The target was a gp16 family protein from Enterobacteriaceae.

Target sequence: MRANTIKLIHVARRSLGLDDETYRSMLASVVPGKSSCRDMSDAQLNKVLETMKTRGFSPVPRPKPVVPAGIAGKIRTIWTVMHRQGFVTRNDDAAIDAYVRRITRLRNGGEGVAKLVWLRDDHAMAVLETLKKWHMRCMLEHLPGNGLKPTYERTCERYQQLQSK

Starting nanobody (VHH), numbered sequentially along the chain: QVQLVESGGGLVQAGGSLRLSCAASGSIGGSSGSGWYRQAPGKQRELVAAIFDDGGTNYADSVKGRFTLSRDNAKNTVYLQMNSLKPEDTAVYYCNVVSPDEYWGQGTQVTVSS

Modelled complex:
Amino acid sequence: MRANTIKLIHVARRSLGLDDETYRSMLASVVPGKSSCRDMSDAQLNKVLETMKTRGFSPVPRPKPVVPAGIAGKIRTIWTVMHRQGFVTRNDDAAIDAYVRRITRLRNGGEGVAKLVWLRDDHAMAVLETLKKWHMRCMLEHLPGNGLKPTYERTCERYQQLQSK
Amino acid sequence: QVQLVESGGGLVQAGGSLRLSCAASGSIGGSSGSGWYRQAPGKQRELVAAIFDDGGTNYADSVKGRFTLSRDNAKNTVYLQMNSLKPEDTAVYYCNVVSPDEYWGQGTQVTVSS
């Protein structure tokens, strides 16, 4: 029971992408005066785990993922468009999750964030902007220059017009 | 298919400098992120430095202030300037590119003698 709860907390730490400083600050905020699971009661450990669940950790198995709104939804939409345009070969959660993990691993070190639905707002925005820039460059390779500084939205419009023929 | 070619490794005395280069053999349309990992004998591969399309960077704490990552988009090349080298920096250095697929170089040896 206790050992299992501690294991889940460590799984959640890695899943949420918490570095050591952030993790220990979170522990101390949940249980004032304690920065290690070793010093906590079973009730305190359960409170820590419940706090991590409210931050997006889901102990598996999770019967149905909540479709993320906002930024994560934009990432999925862009990925679907890129797949339709032939810029990526797969359009499934495994492919998107693998990309998210690779980019967050580069940005933060460690193991990265394993699933799109687990991204925090600051990491999710960084992933979104990185993906938009890559997508824009892919499209620009097929578009003639027009002397203007490209924007993502304008480039998407120009590329759609090329494809709509 | 994209191939990554590392160069600039070698043997250098402690306190010295090296500049690693990673050139893509084909167009990658500007990577989502690129950088360097390293692996010393008997240790796990660790991130050294990364640079992103938005200009953001990430450096391992052990190399901050000594290593500088830069990127030449016209040449599809990422550079790692390594100054004030220490024997602890001895490792095989691997170029990594994410676009969104992941590519790895074959590695270049850096050896820092005391």

All structures and binding outcomes described here were computed, and none was measured.

The first step changed F to Y at position 52, in CDR2 of the binder, where the phenyl ring had rested against target L106 and R107. The mutation was predicted to weaken binding. No reliable pose emerged, so the cause was uncertain, although the added hydroxyl may have been hard to accommodate. The starting design remained the reference.

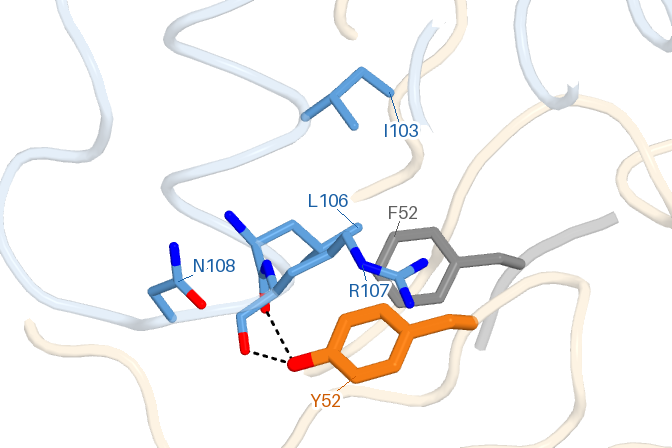
F to Y at binder position 52 near target L106 and R107, with the old side chain gray, the new one orange and target residues blue. In every panel, a dashed line is a polar contact in that particular model; the discussion ignores those that don't recur across predictions.

Step 2 replaced P with Y at position 100, in CDR3. The proline had packed against target W79, V88, Y99 and W134, and its backbone had hydrogen-bonded to target R102. Predicted binding was essentially unchanged. The tyrosine kept these partners except Y99, reached T89 and formed a hydrogen bond to the R90 backbone, while binder D53 gained one to the target W134 backbone. Gains and losses apparently balanced, and the mutation was not kept.

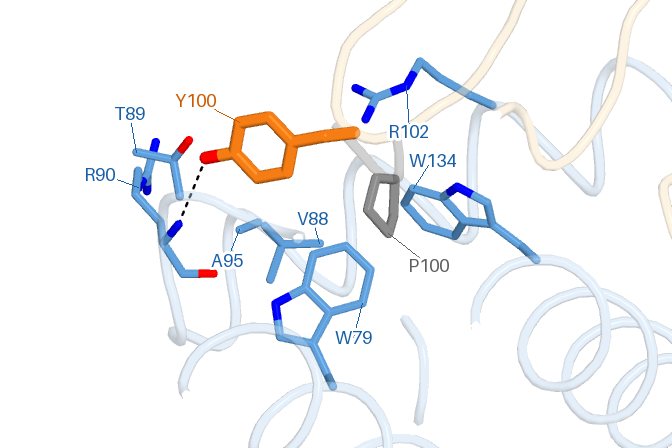
P to Y at binder position 100, with target W79, V88, T89, R90 and W134.

In step 3, D to R at position 54 altered a CDR2 residue that had formed a salt bridge with target R107. This was predicted to weaken binding greatly, and it was discarded. The complex could not be modelled with confidence, but reversing the charge plausibly turned attraction into repulsion beside target R107 and K133.

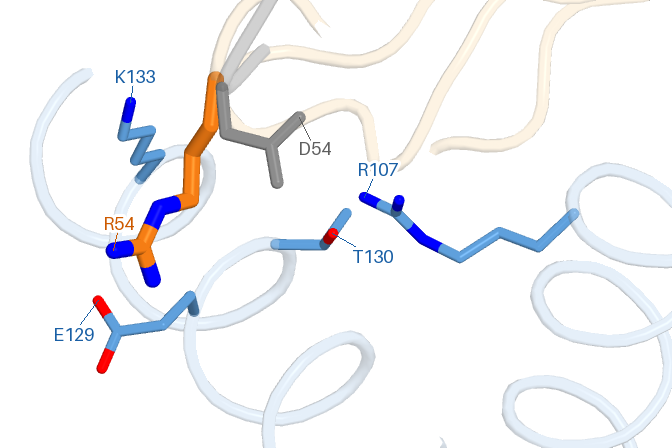
D to R at binder position 54, laid onto the earlier pose, with target R107 and K133.

Step 4 introduced S to P at position 32, in CDR1. The serine had hydrogen-bonded to target Y99 and lain against Y99 and I103. The mutation was predicted to strengthen binding, and this design became the reference. The pose shifted, placing the proline against target I103 and T130. Binder S31 now met target W134, the binder S99 backbone bonded to target R102, and binder D53 exchanged its salt bridge with target R137 for one with R107. Binder Y37 lost touch with target L106, and binder N58 lost its bond to the target R107 backbone. The compact, rigid ring may have shaped CDR1 to suit this largely nonpolar surface, though so broad a rearrangement made the cause hard to locate.

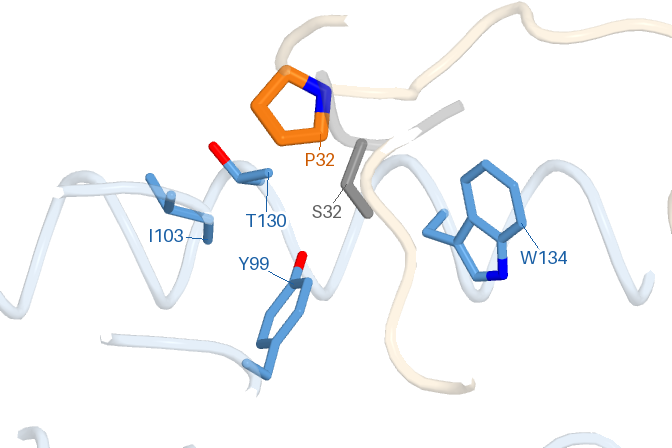
S to P at binder position 32, with target Y99, I103, T130 and W134.

The mutation in step 5 was E to Y at position 102, in CDR3. In the reference, this glutamate lay along target R102 and formed a salt bridge with it. A large weakening of binding was predicted, and the glutamate stayed. No dependable pose was obtained; the likely cost was the loss of a negative charge facing the target's arginines.

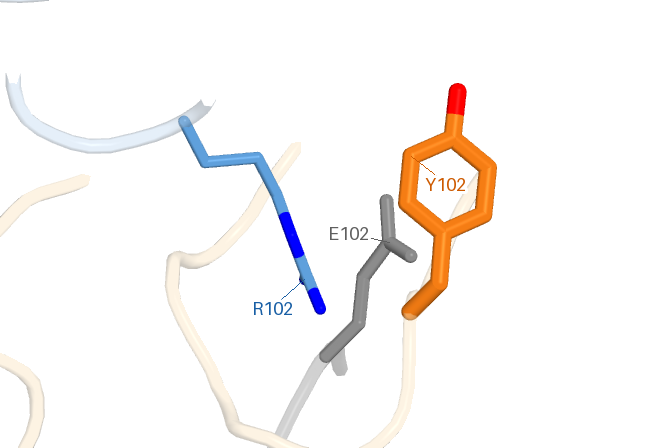
E to Y at binder position 102, with target R102.

Step 6 tested P to I at position 100, where the proline still sat among target W79, V88, Y99 and W134, its backbone bonded to R102. Isoleucine was predicted to weaken binding sharply and was dropped. With no trustworthy pose, the explanation remained tentative. Tyrosine had been tolerated, so size alone was an unlikely cause, but a side chain branched next to the backbone may have fitted poorly, with no polar group to compensate.

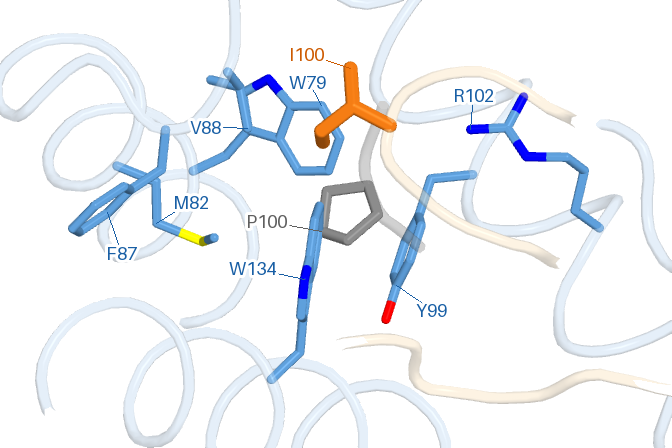
P to I at binder position 100, with target W79, V88, Y99 and W134.

In step 7, P to L at position 32 replaced the ring that contacted target I103 and T130. Binding was predicted to weaken markedly, so the proline was retained. The variant could not be placed reliably on the target. Since leucine is also nonpolar, the result suggested that proline contributed through its compact shape or backbone restraint rather than hydrophobicity alone.

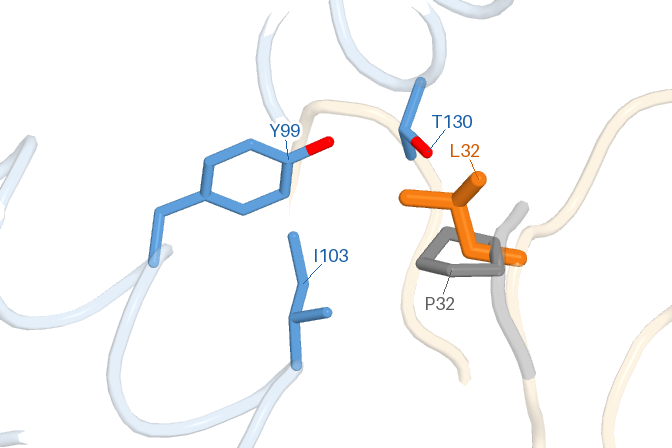
P to L at binder position 32, laid onto the earlier pose, with target Y99, I103 and T130.

Step 8 changed G to D at position 30, a CDR1 residue that had only grazed target T130, K133 and W134. The prediction showed no appreciable change in binding, and the reference stood. The aspartate lay against target R137 without forming a salt bridge, while binder V98 lost contact with target I103. This position was probably too peripheral for the added charge to matter.

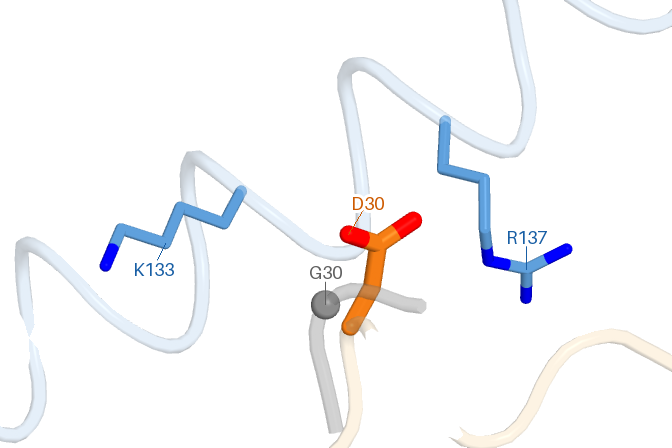
G to D at binder position 30, with target K133 and R137.

Step 9 made the mutation D to N at position 53, in CDR2, where the aspartate had been paired with target R107 in a salt bridge. It was predicted to strengthen binding greatly and was carried forward in the new reference. The asparagine hydrogen-bonded to the target T130 backbone and packed against T130 and K133. Binder S27 gained a hydrogen bond to target R137, and binder P32 left target T130 for Y99 and W134. The contact of binder S31 with target W134 disappeared, as did the bond from the binder S99 backbone to target R102. Unlike a carboxylate, an amide can donate a hydrogen bond to a backbone carbonyl, which probably suited this site. The neighboring binder D54 was still available to pair with target R107.

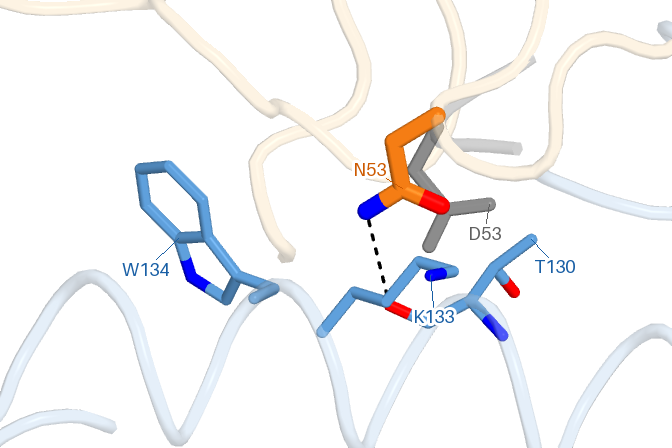
D to N at binder position 53, the old binder laid onto the new pose, with target T130, K133 and W134.

In step 10, E to L at position 102 was examined. The glutamate now packed against target R102 and formed its salt bridge with R105. Leucine was predicted to weaken binding substantially and was not adopted. It preserved the packing on R102, but the salt bridge was gone. Binder P100 also lost target W79 and Y99, and binder L47 lost target G109, although the binder S99 backbone regained its bond to target R102. Together with the tyrosine result, this pointed to charge as the main contribution of position 102.

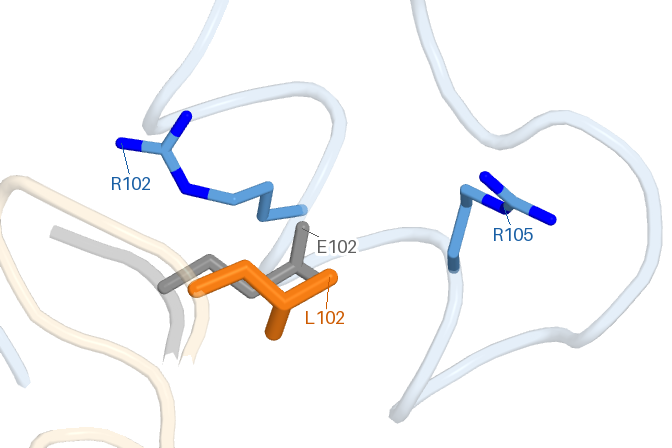
E to L at binder position 102, with target R102 and R105.

Step 11 substituted F with I at position 52, whose ring by then contacted target I103, L106 and R107. Weaker binding was predicted, and the reference was unchanged. The isoleucine still met L106 and R107 but not I103. Binder L47 also parted from target G109, and binder D54 from target T130. The reduced packing may have mattered because isoleucine offered no polar interaction in exchange.

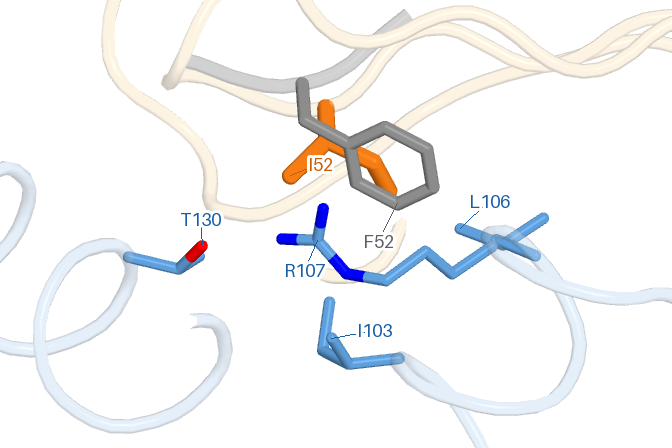
F to I at binder position 52, with target I103, L106 and R107.

The mutation in step 12 was P to E at position 100, with the proline again set against target W79, V88, Y99 and W134 and bonded through its backbone to R102. Glutamate was predicted to strengthen binding, and the reference was updated to include it. It gave up Y99 and W134 but kept W79, V88 and the bond to R102. It also packed on T89 and hydrogen-bonded to the T89 side chain and the backbone of T89 and R90. Elsewhere, binder D54 came against target K133, and binder S27 lost its bond to target R137. The flexible side chain and its carboxylate probably engaged this target loop more fully than tyrosine had, and in a way unavailable to isoleucine.

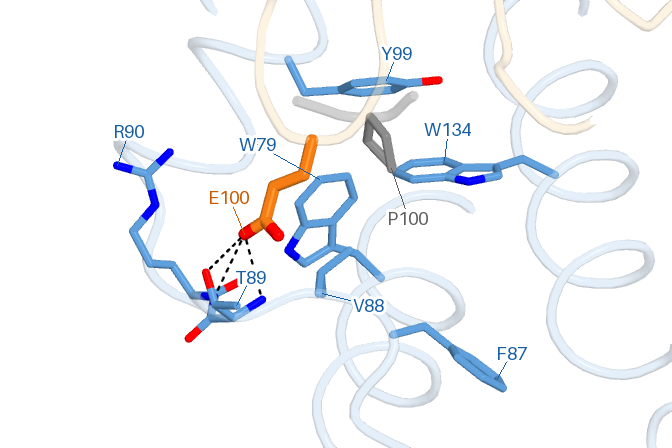
P to E at binder position 100, with target W79, V88, T89 and R90.

Step 13 changed F to D at position 52, removing the ring that lay across target I103, L106 and R107. The mutation was predicted to weaken binding and was set aside. The aspartate formed a salt bridge with R107, while binder D54 switched from that arginine to target K133. Binder L47 lost target G109, and binder V98 lost target Y99. The new ion pair thus seemed merely to displace an existing one, at the expense of nonpolar packing.

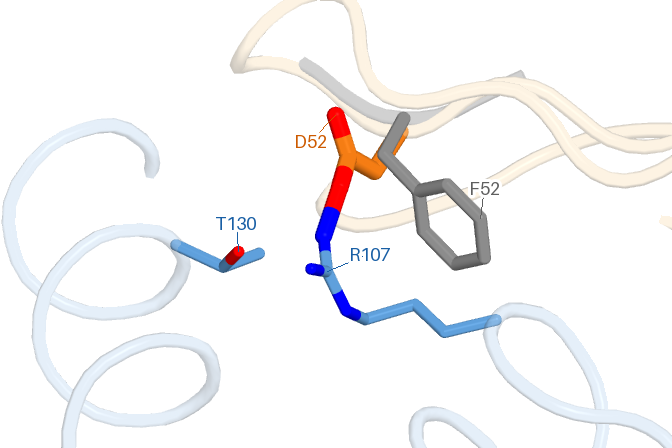
F to D at binder position 52, the old binder laid onto the new pose, with target R107 and T130.

In step 14, G to Q at position 30 added a side chain where the glycine had made only marginal contact with target W134 and R137. Binding was predicted to stay about the same, so the glycine remained. The glutamine likewise only brushed those residues, consistent with a position at the rim of the interface.

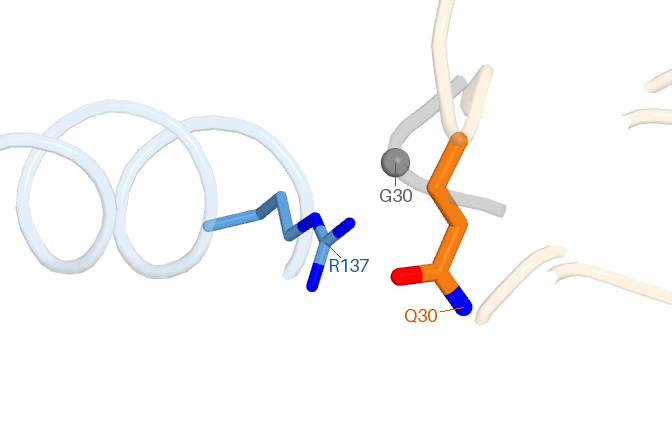
G to Q at binder position 30, with target R137.

Step 15 tested P to D at position 32, where the proline was now nestled against target Y99, I103 and W134. The predicted effect was a large weakening of binding, and the mutation was rejected. The aspartate formed a salt bridge with target R107 in place of that packing, and binder V98 lost target Y99. New contacts from the binder G29 backbone to target R137 and from binder E100 to target W134 apparently did not compensate. As with leucine, losing the proline's shape and rigidity was a likely cause.

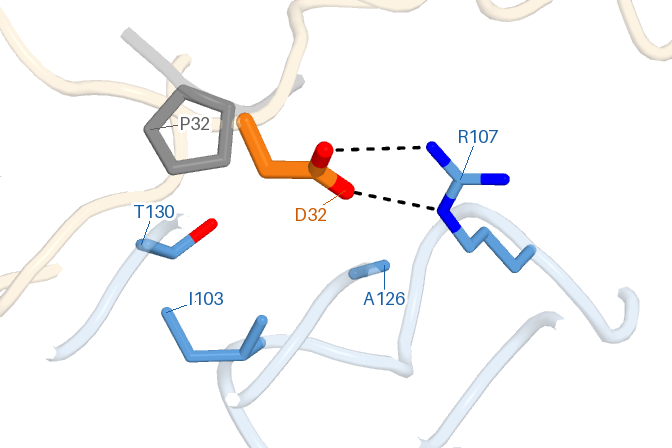
P to D at binder position 32, the old binder laid onto the new pose, with target I103, R107 and T130.

Step 16 replaced F with T at position 52, where the ring still touched target I103, L106 and R107. This left predicted binding about level with the reference, and it was not kept. The threonine packed on R107 and hydrogen-bonded to it, whereas binder P32, Y37 and L47 lost their contacts with target I103, L106 and G109, respectively. The hydrogen bond may have offset the lost packing without drawing R107 away from binder D54. An aromatic ring was therefore not essential, although the contacts did not fully explain why threonine fared better than isoleucine.

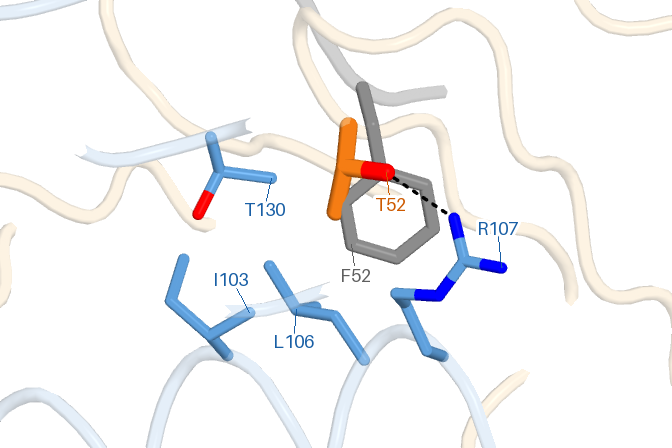
F to T at binder position 52, with target I103, L106 and R107.

The best design overall was the reference from step 12, which combined S to P at position 32, D to N at position 53 and P to E at position 100. Its interface was modelled with confidence, and it was predicted to bind much more strongly than the starting nanobody.

Final sequence: QVQLVESGGGLVQAGGSLRLSCAASGSIGGSPGSGWYRQAPGKQRELVAAIFNDGGTNYADSVKGRFTLSRDNAKNTVYLQMNSLKPEDTAVYYCNVVSEDEYWGQGTQVTVSS

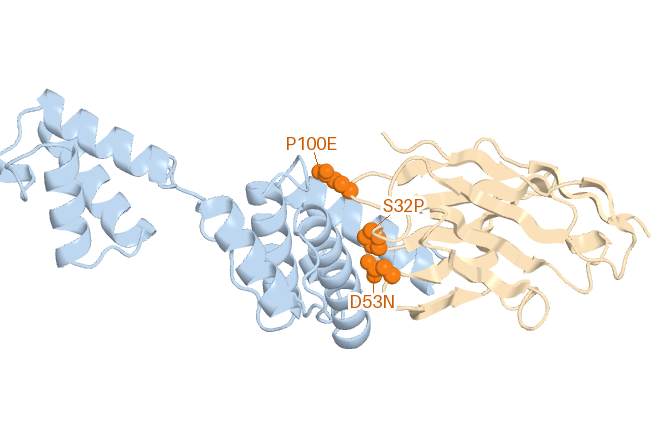
The final complex, with the target pale blue, the binder pale orange and side chains differing from the start as orange spheres.

Overall, the predictions favored a binder that covered the target's exposed nonpolar helical residues and placed acids beside its arginines. Binder P32 and V98 covered target Y99 and I103, while binder Y37, L47, A50, F52 and V98 gathered around target L106. Of these positions, only 32 and 52 were varied. Position 32 favored proline, and position 52 accepted phenylalanine or threonine.

Among the polar contacts, the predictions favored an acid at binder position 54 for target R107 and another at position 102 for target R102 or R105. They preferred a neutral amide at position 53, against the target T130 backbone, and glutamate at position 100, reaching the target loop at T89 and R90. Position 30 was indifferent to the residues tried.

The changes to avoid, by these predictions, were arginine at binder position 54, tyrosine or leucine at 102, isoleucine at 100, leucine or aspartate at 32, and tyrosine, isoleucine or aspartate at 52. Despite the many basic residues at this site, added negative charge was not favored in itself: salt bridges from positions 32 and 52 that replaced nonpolar packing came with weaker predicted binding.